# Mutating a minibinder against a DUF427 domain-containing protein

The target is a DUF427 domain-containing protein.

Target sequence: MTNTAVLDAPGIATNGLVHLERHEGRVEVWSGAERIASSTRVIELHEVDVPVRLYFPREDVALARLRPIDGTTFCPFKGVASDYWALGSSADDAPVAWSYPEPISAFAPIGGHIAFYDALDIRPVAERA

Starting minibinder sequence: STKRTIQEIIMMANAALEFINKRDDKDIINGFVATTRNYSKALQEKVKGKNPESFELYKKFIDILEKFEKTKDKSDLEEYYKELTQ

Folding the sequences together gives this model.
């Protein structure tokens, strides 16, 4: 789904390689019958040659249903993703979500937001239906 | 294109300098810089034999990052960022 709104974050040069957009409408994230997130304040992150990623405000995520796990990855543009979560209680469970708690300032709007892997069911919701 | 390469290097250099200036953890700084260098090597390979200007722009950036990893002196990185943003 494509939104027409464009969000320019403070300190980001919008140079055609990376931009942020506000998703218009509600998006939900589900694991089977369990809702993990629901938000009308979702940020779309568009990078050249990669799939769009949806970032949810932390307060719109049912964090009590997620287990924090160890994990660190680096992005040359966004900084370090140091917050990771899994669904189950097993030490072998793969992560389902990540966050950049202190993104590079050009990406400040995704600070305090959580993104999800495609292992979860990410559903745009029609507001008029 | 050479313009896209310059933009990518500006973004990566800015992110690296911000990381170097703001983080206190040497291992995290080293991990970030090494990741940026390896990413830049992949970009350089994509333009090899296709865009000599872009190839050389990445080569200079990679050499600067390698020097930082050895010396922890950010001055060449600062100068290159300044040069590209003028």

Every verdict on binding is a prediction from a modeled interface, with structures and outcomes alike computed rather than measured.

## Trial 1: methionine 12 to serine

With methionine 12 to serine, the binder's predicted hold on the target loosens. Met12, in the binder's first helix, rests against the target's Pro76 and Phe77, whereas serine only grazes them. A short polar side chain probably leaves these nonpolar rings poorly covered, and a new contact between binder Phe32 and target Cys75 does not make up for it. The starting design remains the incumbent, the best design so far.

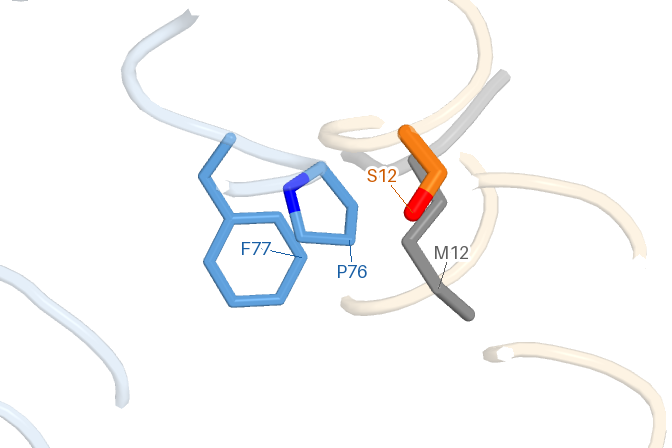
Methionine 12 to serine, with the old side chain in gray, the new one in orange and the target's Pro76 and Phe77 in blue. Here and below, any dashes link polar atoms that lie close in one sampled model; only those that persist from model to model count as bonds in the text.

## Trial 2: glutamine 7 to isoleucine, glutamate 8 to aspartate, tyrosine 39 to arginine

Introduced together, these mutations give a predicted affinity that is severely compromised. In the first helix, Ile7 keeps a faint contact with target Asn15 but loses one with Leu17, and the shorter Asp8 only brushes the Leu17 that glutamate lay against. In the second helix, Tyr39 covers target Pro76 and Phe77, while arginine keeps only Pro76. Thinner nonpolar packing is a plausible cause, though no single mutation can be blamed.

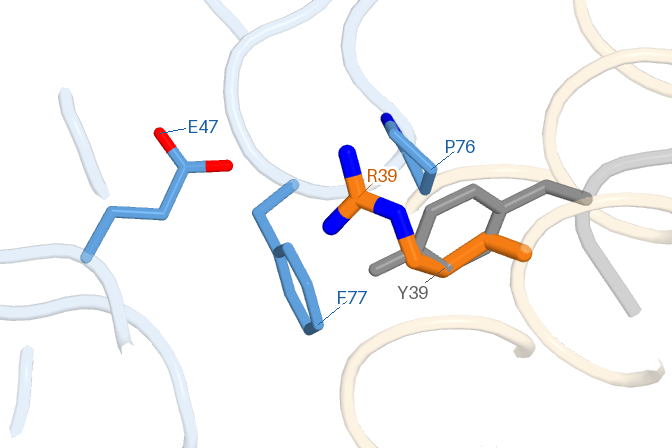
Tyrosine 39 to arginine, beside target Glu47, Pro76 and Phe77.

## Trial 3: arginine 4 to glutamate, alanine 15 to glutamine, phenylalanine 19 to leucine

These first-helix mutations are predicted to leave the binder attached far less tightly. In the incumbent, Arg4 lies against target Leu17 and Val48 and forms a salt bridge with Asp49. Binder Ala15 meets target Ile104, and binder Phe19 covers target Gly79 and Val80. The variant cannot be placed reliably, so its contacts are unknown. Charge repulsion at position 4 and crowding at position 15 are both possible.

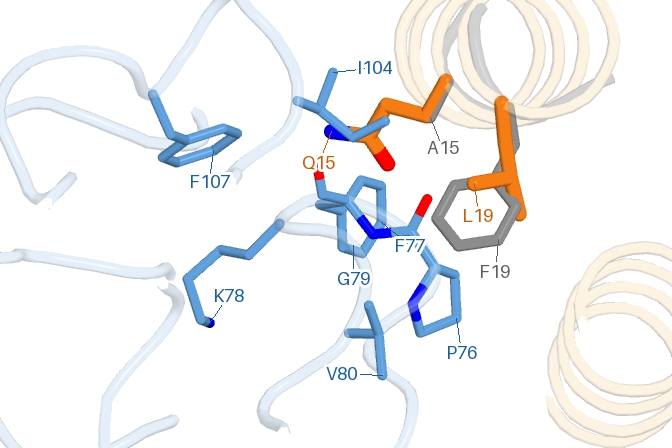
Alanine 15 to glutamine and phenylalanine 19 to leucine, overlaid on the incumbent's pose near target Gly79, Val80 and Ile104.

## Trial 4: phenylalanine 19 to tryptophan, phenylalanine 32 to glutamine, threonine 36 to aspartate

This combination yields a binder expected to grip the target far less firmly than the incumbent. Besides enlarging residue 19, it removes the second-helix ring of Phe32 from target Phe74, Pro76 and Gly79, and puts a charge where Thr36 skims Pro76. No dependable bound arrangement emerges. Polar groups may suit this nonpolar patch badly, but the three effects cannot be separated.

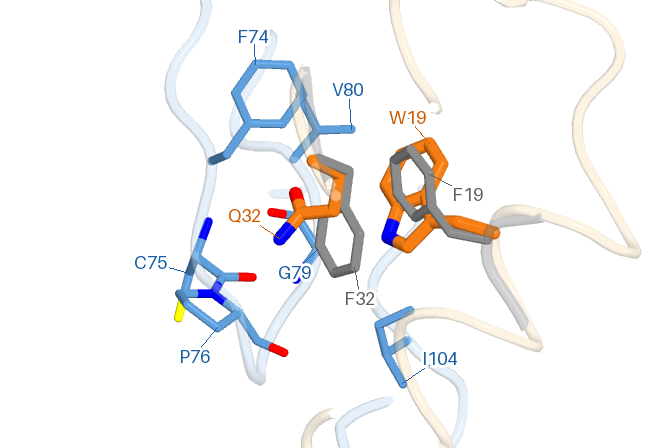
Phenylalanine 32 to glutamine and phenylalanine 19 to tryptophan, overlaid on the incumbent's pose near target Phe74, Pro76, Gly79 and Val80.

## Trial 5: methionine 11 to tyrosine

Judged against the incumbent, methionine 11 to tyrosine confers improved predicted binding. Met11, in the first helix, nestles among target Leu17, Val18, Phe77 and Phe107, while tyrosine makes only glancing contact with target Thr14 and Asn15. These sparser contacts do not explain the gain. Tyr11 is carried forward.

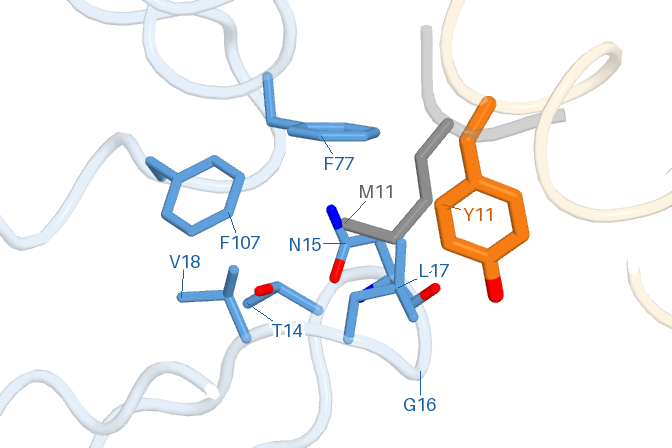
Methionine 11 to tyrosine, among target Thr14, Asn15, Leu17, Val18, Phe77 and Phe107.

## Trial 6: tyrosine 39 to tryptophan

Modeling tyrosine 39 to tryptophan suggests much poorer binding. Both rings sit against target Pro76 and Phe77, so the contacts alone do not account for the drop. The bulkier indole may fit less well, or the tyrosine hydroxyl may matter. Being aromatic is apparently not enough here, and the incumbent keeps Tyr39.

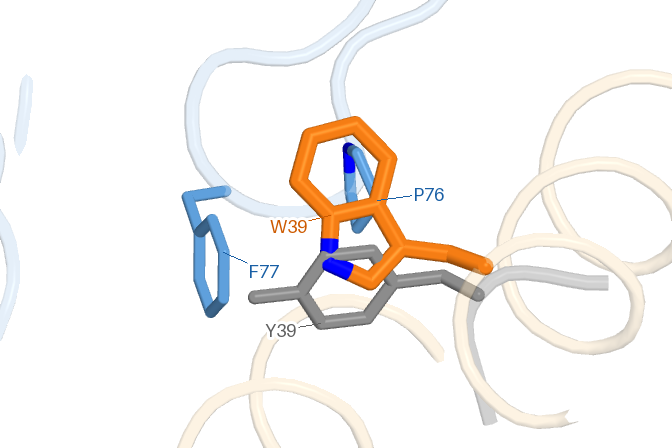
Tyrosine 39 to tryptophan, beside target Pro76 and Phe77.

## Trial 7: glutamate 18 to leucine

With glutamate 18 to leucine, the binder's computed hold loosens sharply. Glu18, in the first helix, lies against target Ile104 and Ser105 and hydrogen bonds to both the backbone and side chain of Ser105. Leucine can make neither bond, which may be why the variant finds no convincing position on the target.

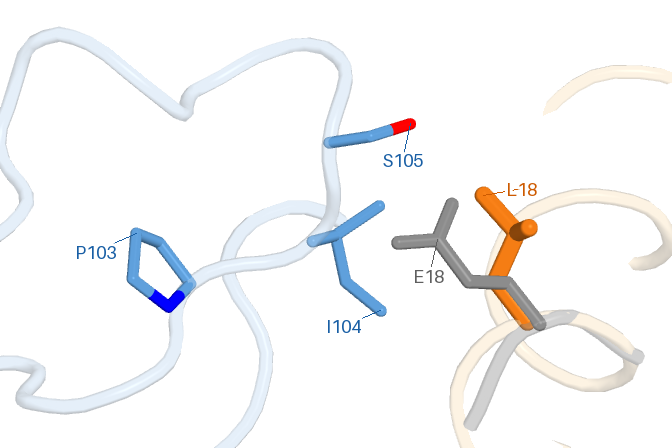
Glutamate 18 to leucine, overlaid on the incumbent's pose beside target Pro103, Ile104 and Ser105.

## Trial 8: tyrosine 11 to tryptophan, glutamate 18 to aspartate, threonine 35 to valine

Introduced into the binder, these mutations give a modeled affinity that is badly compromised. In the incumbent, Tyr11 brushes target Thr14 and Asn15, Glu18 bonds to target Ser105, and second-helix Thr35 rests on target Phe74 and Pro76. The variant's placement is too uncertain to read contacts from. Aspartate keeps the charge but may fall short of Ser105, although the larger ring at 11 or the lost hydroxyl at 35 could also contribute.

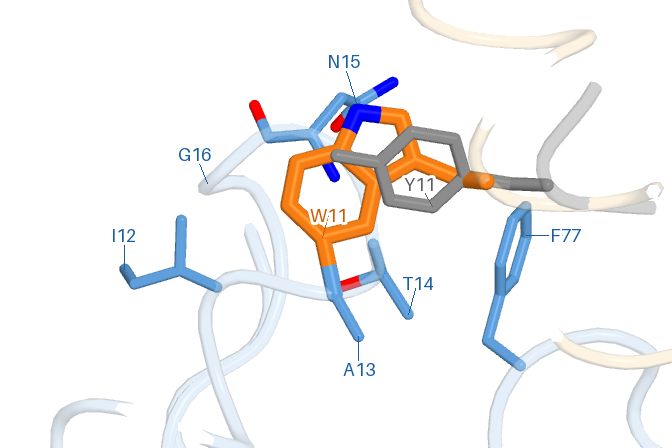
Tyrosine 11 to tryptophan, near target Ala13, Thr14, Asn15 and Phe77.

## Trial 9: glutamate 18 to arginine

Glutamate 18 to arginine is expected to leave the binder holding the target far less tightly. A carboxylate that accepts hydrogen bonds from target Ser105 gives way to a longer, positively charged donor, and no trustworthy complex results. The site probably needs an acceptor, a role that arginine's side chain cannot fill.

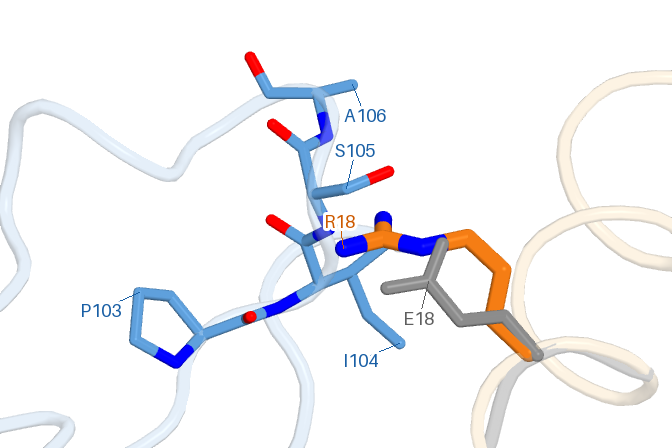
Glutamate 18 to arginine, overlaid on the incumbent's pose beside target Pro103, Ile104, Ser105 and Ala106.

## Trial 10: glutamate 8 to aspartate, alanine 15 to proline, glutamate 18 to glycine

These mutations yield a binder predicted to grip much less firmly than the incumbent. The original residues touch target Leu17, Ile104 and Ser105, and the variant has no well-defined pose to compare. Glycine removes the side chain that bonds to Ser105. Proline and glycine also tend to destabilize helices, so the first helix itself may suffer.

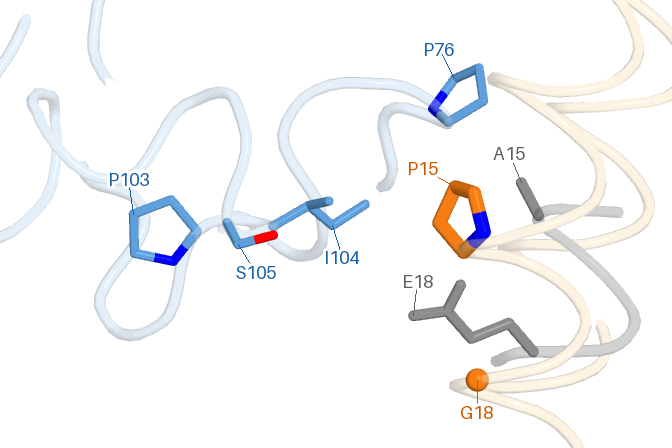
Glutamate 18 to glycine and alanine 15 to proline, near target Pro76, Pro103, Ile104 and Ser105.

## Trial 11: phenylalanine 32 to glycine

Judged against the incumbent, phenylalanine 32 to glycine confers greatly diminished binding in the model. Phe32 spans the target loop at Phe74, Pro76 and Gly79, and without it the binder cannot be positioned with confidence. The ring is probably a main anchor, although glycine may also weaken the second helix.

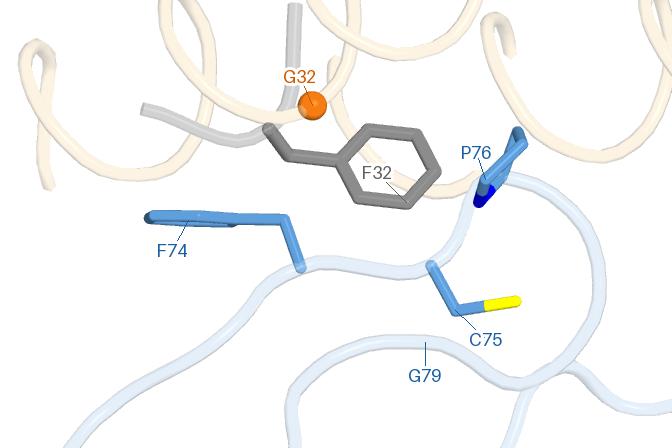
Phenylalanine 32 to glycine, beside target Phe74, Cys75, Pro76 and Gly79.

## Trial 12: glutamate 18 to methionine

Modeling glutamate 18 to methionine suggests far poorer binding. Methionine has roughly glutamate's reach and flexibility but lacks the oxygens that bond to target Ser105, and the bound arrangement is again unresolved. Taken with leucine and arginine, this points to a need for the carboxylate rather than for length alone.

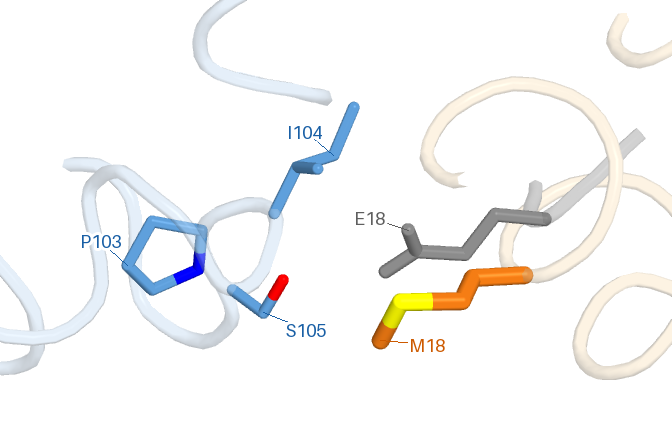
Glutamate 18 to methionine, beside target Pro103, Ile104 and Ser105.

## Trial 13: phenylalanine 19 to isoleucine

With phenylalanine 19 to isoleucine, the predicted hold on the target tightens. In the incumbent, Phe19 touches target Gly79, Val80 and Ile104, and isoleucine keeps only Ile104. Binder Arg23 and Ile28 now reach Val80, and binder Arg4 gains a hydrogen bond to the backbone of target Gly16. Binder Glu18 loses its packing against Ser105 but keeps its hydrogen bonds. The smaller side chain may let its neighbors settle closer to the target. Ile19 joins Tyr11 in the incumbent.

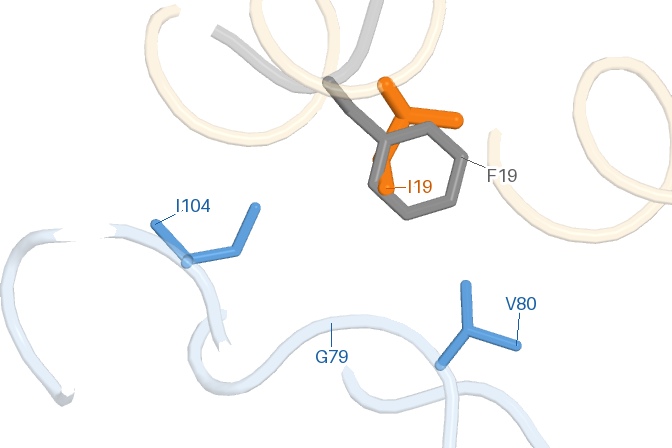
Phenylalanine 19 to isoleucine, among target Gly79, Val80 and Ile104.

## Trial 14: glycine 31 to isoleucine

Introduced into the second helix, glycine 31 to isoleucine gives a predicted affinity that is roughly conserved. Isoleucine presses on target Phe74, which glycine hardly reaches, and binder Tyr11 picks up target Ile12. However, binder Arg4, Ile28 and Thr36 lose their respective contacts with target Gly16, Val80 and Pro76. The gains and losses seem to cancel, and the incumbent keeps Gly31.

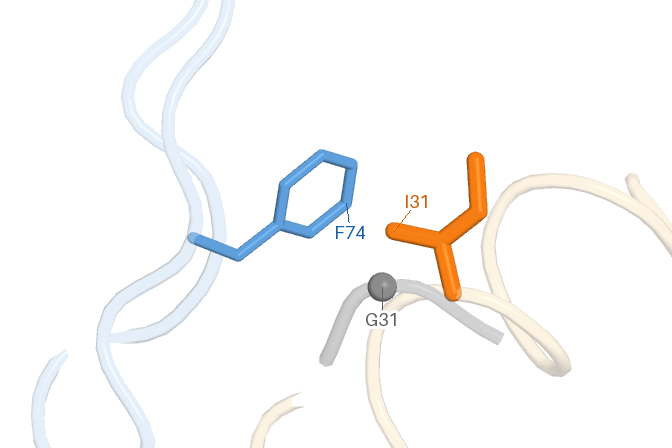
Glycine 31 to isoleucine, beside target Phe74.

## Trial 15: methionine 12 to isoleucine, glutamate 18 to asparagine, arginine 23 to tyrosine

In the model, these mutations leave the binder attached far less tightly. Binder Ile12 keeps target Phe77 but loses Pro76. Asn18 merely skims target Ile104 and makes neither bond to Ser105. Tyr23, in the loop after the first helix, retains target Val80 but gives up arginine's salt bridge to Glu102.

Contacts also shift along the first helix, where Glu8 trades packing on target Leu17 for a hydrogen bond to Asn15, and Tyr11 bonds to the backbone of target Phe77. Given the single mutations at position 18, losing Glu18 is the likeliest cause, though this trial does not isolate it.

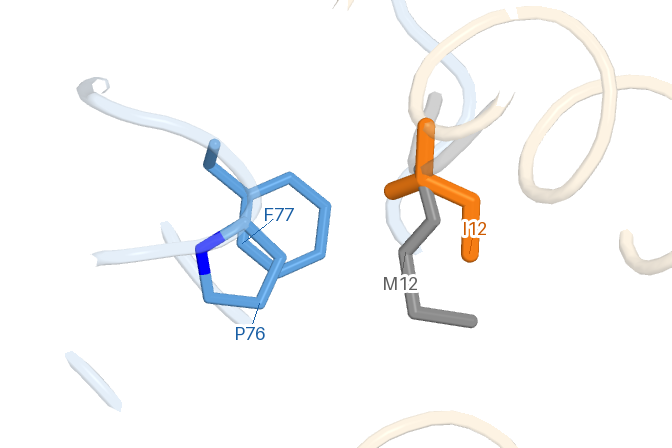
Methionine 12 to isoleucine, beside target Pro76 and Phe77.

## Trial 16: glutamate 8 to leucine, arginine 23 to tyrosine, phenylalanine 32 to tryptophan

This combination yields a binder expected to grip the target more firmly than the incumbent. Leu8 gives target Leu17 a nonpolar partner. Trp32 still covers target Phe74, Pro76 and Gly79, and replaces packing on Cys75 with a hydrogen bond to its backbone, presumably through the indole NH. Tyr23 again keeps target Val80 and loses the salt bridge, but binder Lys22 now leans on target Glu102 and bonds to its backbone.

Elsewhere, binder Tyr11 exchanges packing on target Asn15 for a bond to the Phe77 backbone, while binder Arg4 and Met12 lose target Gly16 and Pro76, respectively. No mutation can take the credit alone, and all three are carried forward.

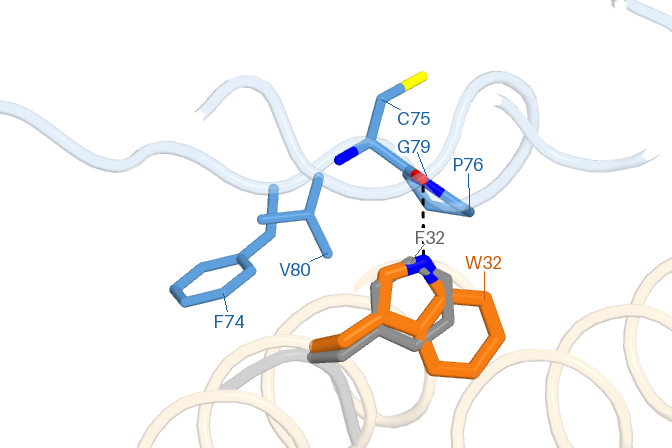
Phenylalanine 32 to tryptophan, beside target Phe74, Cys75, Pro76, Gly79 and Val80.

## Trial 17: alanine 15 to glutamine

Judged against the incumbent, alanine 15 to glutamine confers sharply diminished predicted binding. Both residues touch target Ile104, and the only contact lost is the packing of binder Lys22 on target Glu102, which hardly explains so large a drop. A long polar side chain may be cramped where a methyl group fits, which could also have contributed in trial 3. Ala15 stays.

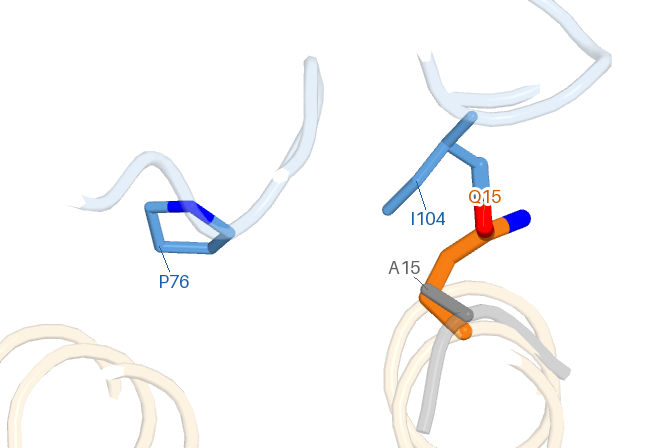
Alanine 15 to glutamine, near target Pro76 and Ile104.

## The final design

The best design is that of trial 16, predicted to bind far better than the start. It carries glutamate 8 to leucine, methionine 11 to tyrosine, phenylalanine 19 to isoleucine, arginine 23 to tyrosine and phenylalanine 32 to tryptophan.

Final sequence: STKRTIQLIIYMANAALEIINKYDDKDIINGWVATTRNYSKALQEKVKGKNPESFELYKKFIDILEKFEKTKDKSDLEEYYKELTQ

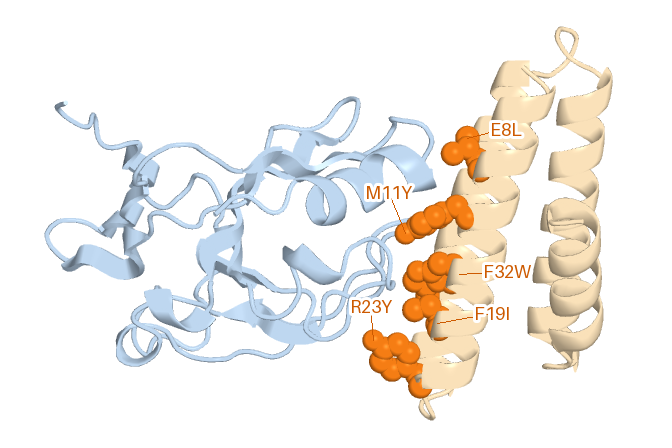
The whole final complex, with the target in pale blue, the binder in pale orange and the side chains that differ from the start as orange spheres.

## What this target wants from a binder

The predictions favor two helices that cover the target's nonpolar loop residues and add a few well-placed hydrogen bonds. In the first helix, the clearest preferences are glutamate at 18, bonding to target Ser105, and a small alanine at 15 against target Ile104. Isoleucine is preferred to phenylalanine at 19. Tyrosine is preferred to methionine at 11, where it ends up against target Ala13, Thr14 and Phe77.

In the second helix, the predictions favor a large aromatic residue at 32 over target Phe74, Pro76 and Gly79, and tyrosine at 39 over Pro76 and Phe77. Binder Leu8, Tyr23 and Trp32 are favored as a set.

The predictions argue against replacing the binder's Glu18, stripping the ring from position 32, or placing glutamine at 15, serine at 12 or tryptophan at 39. Extra contact does not always help, as isoleucine at 31 adds packing with no predicted gain.